Designing a nanobody against a DUF5659 domain

The surface this nanobody covers is a patchwork of strand, loop and helix, with charged side chains set among exposed aromatic rings. It belongs to a DUF5659 domain-containing protein from an Elusimicrobiota bacterium. All structures and outcomes here are computed predictions of the interface, not measurements.

Target: MGSGFFLVRMRMKEINGSTAVTYSTRDYWLAGALLAAGHKLLRLDWQSGRAFFVFNDLEKCEQAAGAYWAGTLKVSAKVFTDALRTLKDRLYGNGYDKSRP

Starting nanobody: QVQLVESGGGSVQAGGSLRLSCAASGVTDDIHYMGWFRQAPGKQREFVAAIDWDFGNKYYADSVKGRFTITRDNAKNTMYLQMDSLKPEDTAVYYCNAHVLGSPIGKRDYWGQGTQVTVSS

Here is the predicted structure of the unmutated complex.
């Protein structure tokens, strides 16, 4: 009951009225691969000027990320480039504002 | 702007253990991932293990799962690879790799010079 309880609680977030855990990454390219592999992007969280891409289903996203790093994750090339564009639009609002860093 | 220095390589007999270290220096605040790759003579460089510097998630190649353990020391910006139950097929030059994120879509990779691991029968 003791030492592991808080670690598990910190990783869990409510999604669609259920207790679920999310996967977060700052890596735009990995996030594009996850999106192209069919994982659901829930939101972008911003902390200290850094965007975090937040996906549902921690366990499935961890498995896909492992495949990505190992070089074995397979996605459609066009779907991947479309996913990268979608994420770039989410980061910058479909256009670049010169006042934005 | 990031320098990576590997250490801990050497020669051991099959079944033995080694611990590799990779120390990062320079402008290290934006390190996102650190990992290990290896390359045996005449083979392509292959992924071994990585650790997410933001959240601590660990990733391993199937060939090393259960035998190798990756860890980090954030205070020293140092990553470690504990290699147990070593086999002759683990013989390779091991390279440290770091991914640095400078902007939301900016990414730079840095590589160490490598450290030799030799496992004899």
């Amino acid at each position: 009951m003791g030492s592991g309880f808080f670690l598990v609680r910190m990783r869990m977030k409510e999604i669609n009225g259920s207790t679920a855990v999310t996967y977060s990454t700052r890596d735009y390219w990995l996030a594009g691969a996850l999106l192209a592999a069919g994982h659901k992007l829930l939101r972008l969280d911003w902390q200290s000027g850094r965007a975090f891409f937040v996906f549902n289903d921690l366990e499935k996203c961890e498995q896909a990320a492992g495949a990505y790093w190992a070089g074995t994750l397979k996605v459609s090339a066009k779907v991947f480039t479309d996913a990268l564009r979608t994420l770039k639009d989410r980061l910058y609002g479909n256009g670049y504002d010169k006042s934005r860093p | 702007q990031v320098q990576l220095v590997e250490s801990g390589g050497g020669s051991v007999q099959a079944g033995g253990s080694l611990r590799l270290s990779c120390a990062a220096s320079g402008v290290t605040d934006d390190i996102h991932y650190m990992g290990w790759f290896r390359q045996a003579p005449g083979k392509q460089r292959e992924f071994v293990a990585a650790i997410d510097w933001d959240f601590g998630n660990k990733y391993y190649a199937d060939s090393v799962k259960g035998r190798f353990t990756i860890t980090r020391d954030n205070a020293k910006n140092t990553m470690y690879l504990q290699m147990d139950s070593l086999k002759p097929e683990d013989t390779a030059v091991y390279y440290c790799n770091a991914h640095v994120l400078g902007s939301p879509i900016g990414k730079r990779d840095y590589w160490g010079q490598g450290t030799q691991v030799t496992v004899s029968s």

Numbering runs sequentially along each chain. At the start, binder D30 in CDR1 and D54 in CDR2 form salt bridges with target R50 and R26, respectively. Binder Y33, F47, Y59 and H99 gather around target W69, while the tip of CDR3 rests on target Y28, L91 and Y92. Each step mutates the baseline, meaning the best design so far.

Step 1 is D29F, and in terms of predicted binding it is a large step backward. Binder D29, in CDR1, only grazes target R50. With phenylalanine there the complex has no reliable pose, so there are no new contacts from which to explain the loss.

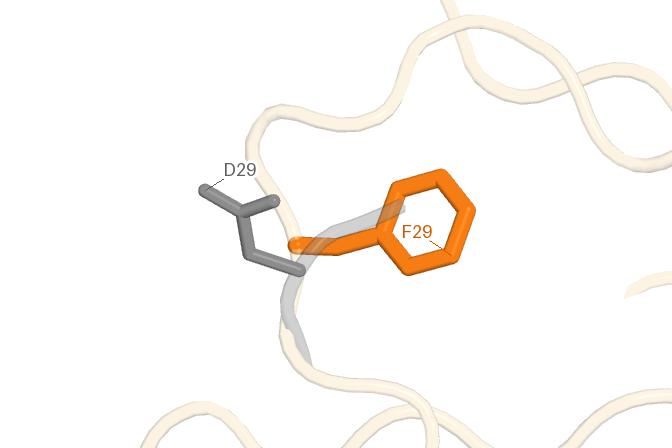
D29F, with no target residue near enough to draw; close-ups show the old side chain in gray, the new in orange and target residues in blue. The close-ups each come from a single predicted structure, whose polar contacts are dashed; the description keeps to bonds found in a majority of the models.

With D30E, step 2, modelled binding comes out about equal to the baseline. The longer acid keeps the salt bridge to target R50 and also reaches R26, but the extra pairing brings no evident benefit. D30 stays.

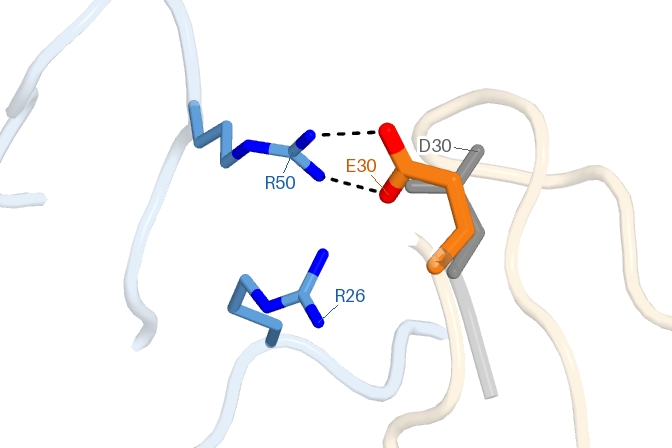
D30E with target R26 and R50.

Step 3, G102I in CDR3, is computed to bind more tightly. Neither residue holds a contact with the target, though binder D30 now pairs with target R26 as well as R50. A branched residue may restrain the loop better than glycine, but the contacts do not settle the cause. G102I joins the baseline.

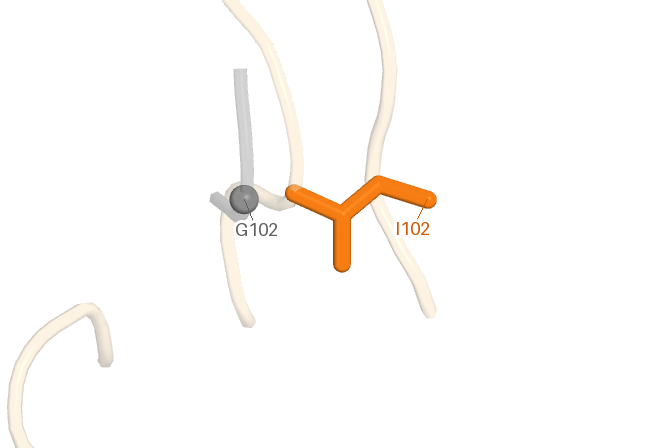
G102I, with no target residue close enough to be drawn.

In step 4, D30I+I31L+D54G is predicted to lose heavily on binding. Binder I30 lies against target R50 but cannot form salt bridges, L31 gives up a faint touch on R26, and G54 loses both packing and charge pairing with R26. The pose shifts. Removing both acids from the arginines is the likely cause, although the mutations cannot be separated.

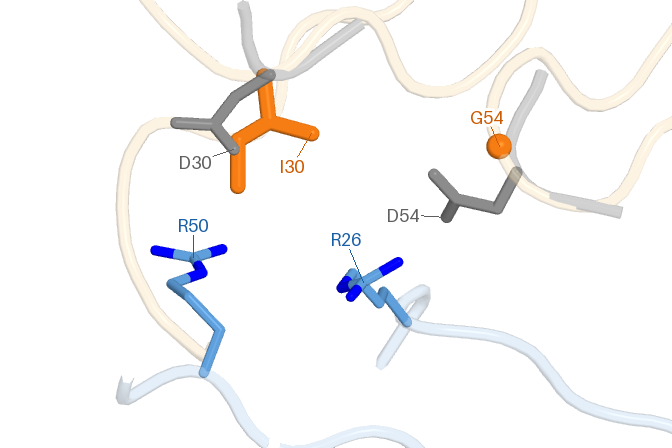
D30I and D54G with target R26 and R50.

After F55P, step 5, the binder is expected to show a loss in affinity. The CDR2 phenylalanine lies on target strand residues S24 and F52, which proline hardly reaches, and neighbouring binder D54 loses its salt bridge to target R26. Proline's constrained backbone may distort the loop.

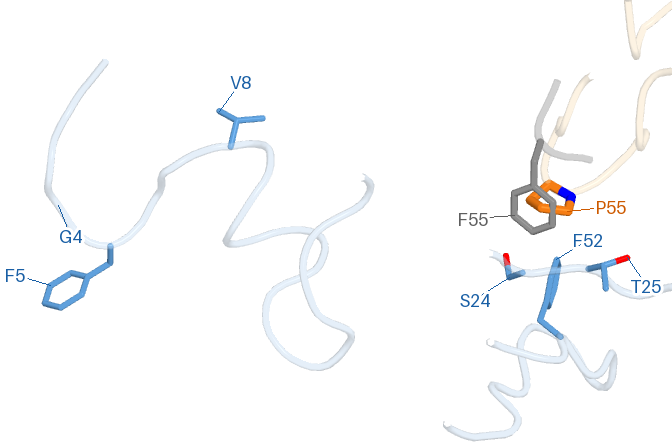
F55P with target residues including S24, T25 and F52.

Step 6, H32N+H99K, is a predicted improvement in binding. In CDR1, N32 gives up the histidine's hydrogen bond and packing with target D27, and binder Y33 takes over both. In CDR3, K99 lies on target W69 as the histidine did. Binder A50 also meets W69, while K107 leaves target W29. A lysine plausibly suits a spot near both an aromatic face and an acid, but the credit is shared, and both mutations are kept.

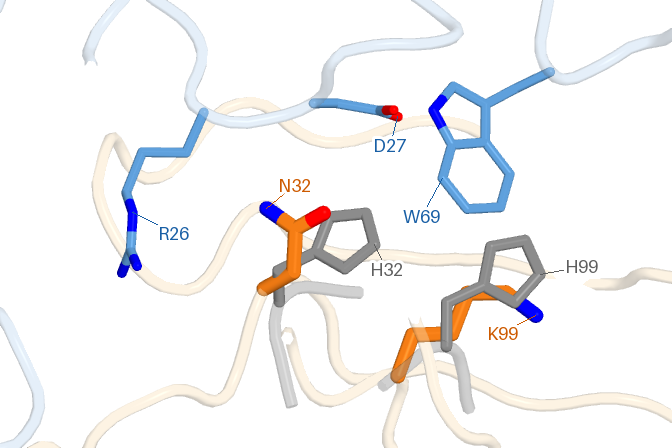
H32N and H99K with target R26, D27 and W69.

With D30L+D54G+K99E, step 7, predicted binding comes out far weaker. Binder L30 merely rests on target R50, G54 scarcely meets R26, and E99 trades packing on W69 for a position near the like-charged D27. Binder Y33 switches its hydrogen bond from target D27 to T25, and K107 returns to target W29. Lost salt bridges and added repulsion probably compound each other.

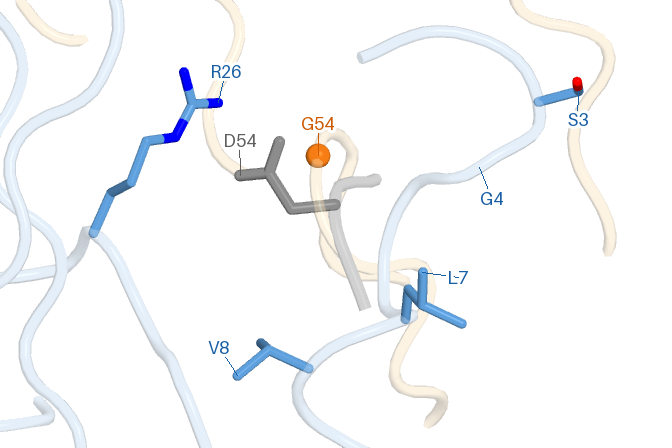
D54G with target residues including L7, V8 and R26.

Step 8, N32K+F55W, is computed to bind much more weakly. Binder K32 presses on target R26 and D27, which N32 only brushes. W55 keeps target S24 and F52 and hydrogen-bonds to the S24 backbone, but loses T25. Binder Y33 gains a bond to target T25, and K107 touches target W29. These contacts do not explain so large a loss; a lysine beside an arginine or an oversized ring could be responsible.

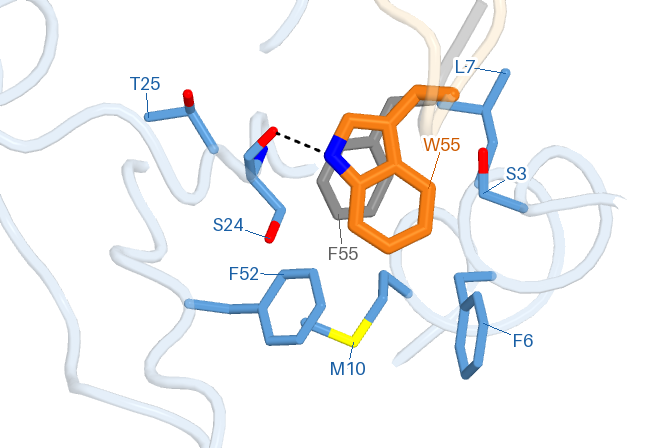
F55W with target residues including S24, T25 and F52.

In step 9, D52S is predicted to lose to the baseline by a wide margin. Binder D52, in CDR2, makes only glancing contact with target T25. Serine makes none that lasts, and binder F55 slips off T25 too. So small a change at the interface suggests that the aspartate helps hold its loop in shape.

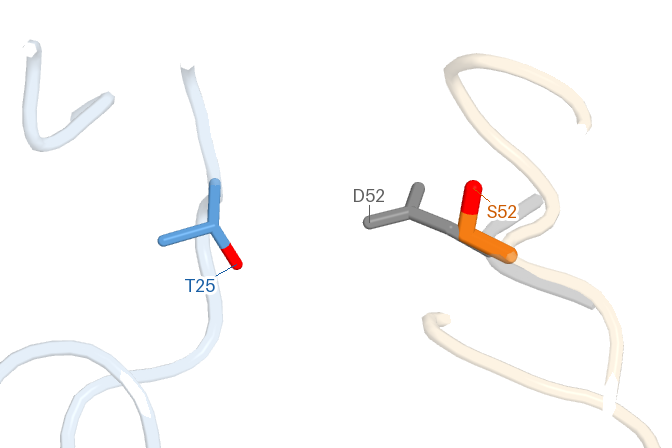
D52S with target T25.

After P104F, step 10, the binder is expected to gain affinity. Proline at the CDR3 tip covers target L91 and Y92; phenylalanine keeps both and extends to W46 and A51. Next door, binder I105 gains packing on target W29 and Y92. The ring appears to fill a hydrophobic recess that proline only partly covers, and it enters the baseline.

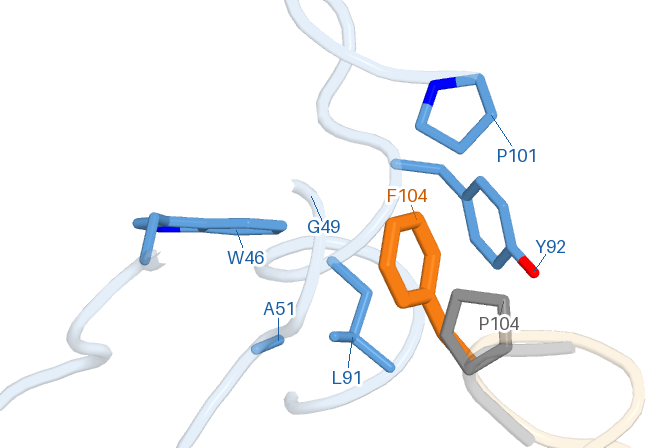
P104F with target residues including W46, A51, L91 and Y92.

Step 11, D29F+F55T, is neither a gain nor a loss in predicted binding. Binder F29 hydrogen-bonds to target R50 through its backbone, so this phenylalanine can be accommodated here, unlike in step 1. T55 keeps only S24 of the ring's target partners L7, S24, T25 and F52. Binder D54 moves onto target F52, and Y59 leaves target G66. Gains and losses may cancel, and the baseline stands.

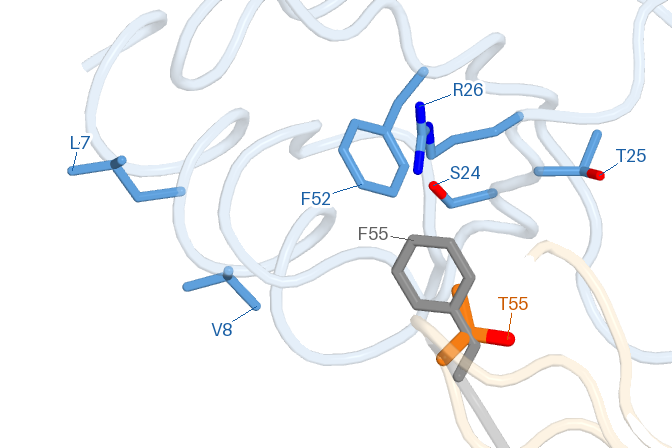
F55T with target residues including L7, S24, T25 and F52.

With D30N+F55Y+L101F, step 12, modelled binding comes out much weaker. Neutral N30 forfeits the salt bridges to target R26 and R50. Y55 holds target S24 and F52 but not L7 or T25. In CDR3, F101 lies on target R26 as leucine did, and binder D54 gains packing there. Since asparagine is nearly the shape of aspartate, the missing charge is a natural suspect, though it is not isolated.

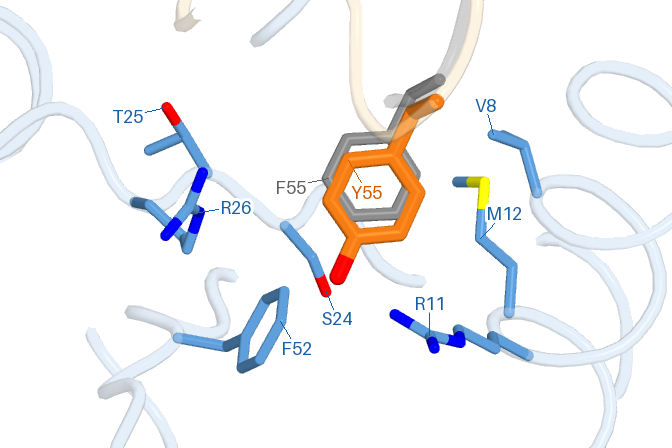
F55Y with target residues including S24, T25, R26 and F52.

Step 13, N32S+L101Q+I105L, is computed to weaken binding sharply. Binder S32 loses its light touch on target R26 and D27, and Q101 largely withdraws from R26. I105 lies against target Y28, W29, K88 and Y92, with a backbone hydrogen bond to W29; leucine keeps only Y28. Binder Y33 also loses its bond to target D27, while F47 gains target A70. Isoleucine's branching may matter to the fit, though any of the mutations could contribute.

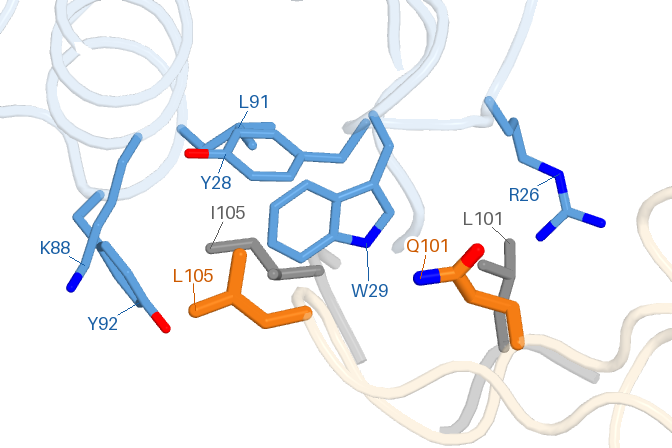
I105L and L101Q with target residues including R26, Y28, W29, K88 and Y92.

In step 14, D29P+F104W+K107G likely loses on predicted binding. Binder P29 drops faint contacts with target R26 and R50. W104 keeps target W46, L91 and Y92, exchanging A51 for a hydrogen bond to the G49 backbone. G107 removes the salt bridge that K107 makes to target D27 in this baseline. Binder N32 settles onto D27, but Y33 leaves it and K99 leaves target W69. The unravelling around D27 may matter more than the larger ring.

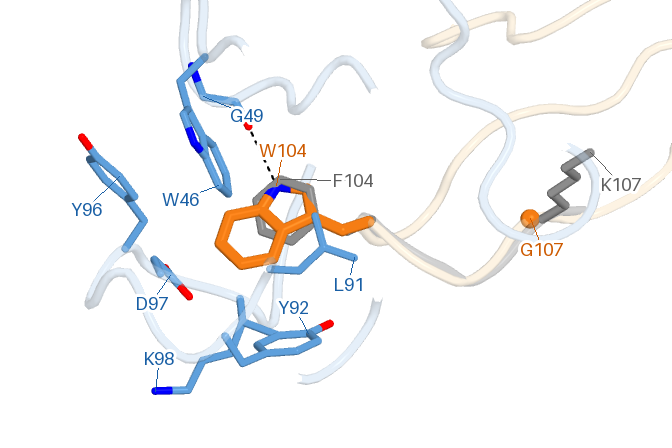
F104W and K107G with target residues including W46, G49, L91 and Y92.

After F55T+N57S+G106K, step 15, the binder shows a predicted gain in affinity. T55 again retains only target S24, and binder D54 again moves onto target F52. S57 skims target Y23 and E62 as the asparagine did, and position 106 in CDR3 has no stable target contact before or after. Binder D29 adds a backbone hydrogen bond to target R50. The gain may come from subtle loop repositioning, but no single mutation can claim it. All are carried forward.

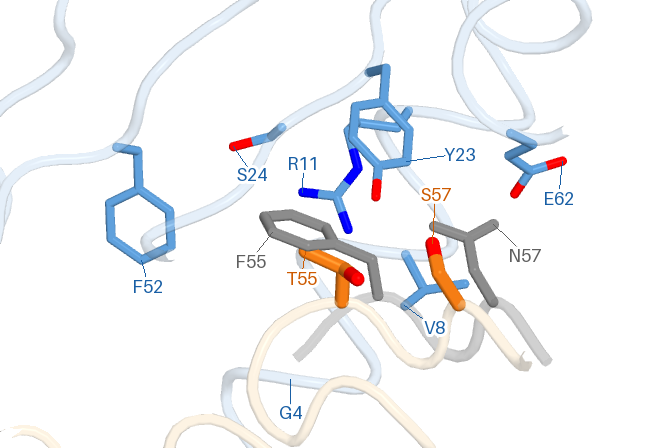
F55T and N57S with target residues including Y23, S24, F52 and E62.

Step 16, A50M+Y59L in CDR2, is a large setback in predicted binding. Binder M50 touches target W69 as alanine did. L59 also keeps W69, but loses the tyrosine's hydrogen bond to target Y23 and its packing on helix residues A65 and G66. Binder T55 comes off target S24. Leucine probably cannot span strand and helix as tyrosine does, and methionine may add crowding.

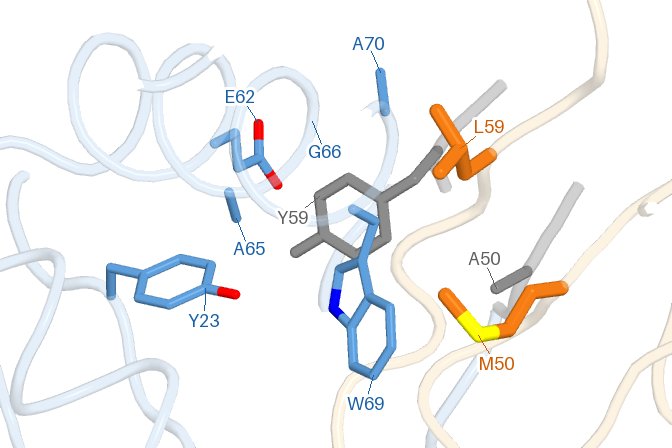
Y59L and A50M with target residues including Y23, A65, G66 and W69.

The best design is therefore that of step 15, carrying H32N+F55T+N57S+H99K+G102I+P104F+G106K. It is predicted to bind far better than the start, with a confidently modelled interface.

Final nanobody: QVQLVESGGGSVQAGGSLRLSCAASGVTDDINYMGWFRQAPGKQREFVAAIDWDTGSKYYADSVKGRFTITRDNAKNTMYLQMDSLKPEDTAVYYCNAKVLISFIKKRDYWGQGTQVTVSS

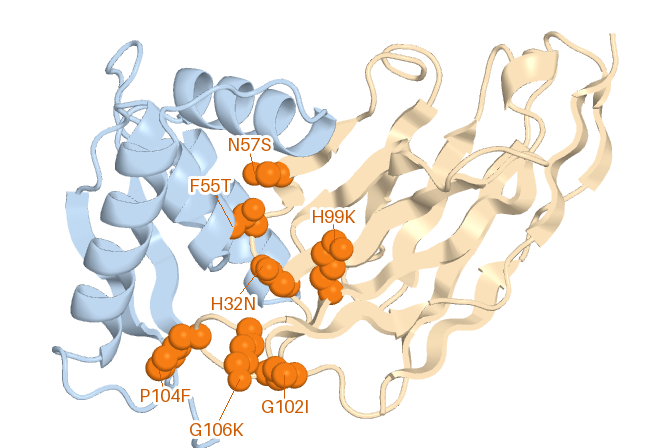
The final complex, with the target in pale blue, the binder in pale orange and side chains that differ from the start as orange spheres.

For this target, the predictions favor acids at binder positions 30 and 54, facing target R26 and R50, with aspartate or glutamate serving at 30. Around target D27 and W69 they favor binder Y33, K99 and K107, with A50 beside W69 and Y59 reaching from the helix to target Y23. The hydrophobic patch suits phenylalanine at binder 104, against target W46, A51, L91 and Y92, with I105 alongside. Binder D52 and I102 are worth keeping despite little direct contact, and position 55 can do without a ring. The predictions argue against proline at 55, serine at 52 and, on evidence from combined mutations only, neutralizing the acids that face the arginines, placing an acid near target D27, or swapping binder Y59 or I105 for leucine.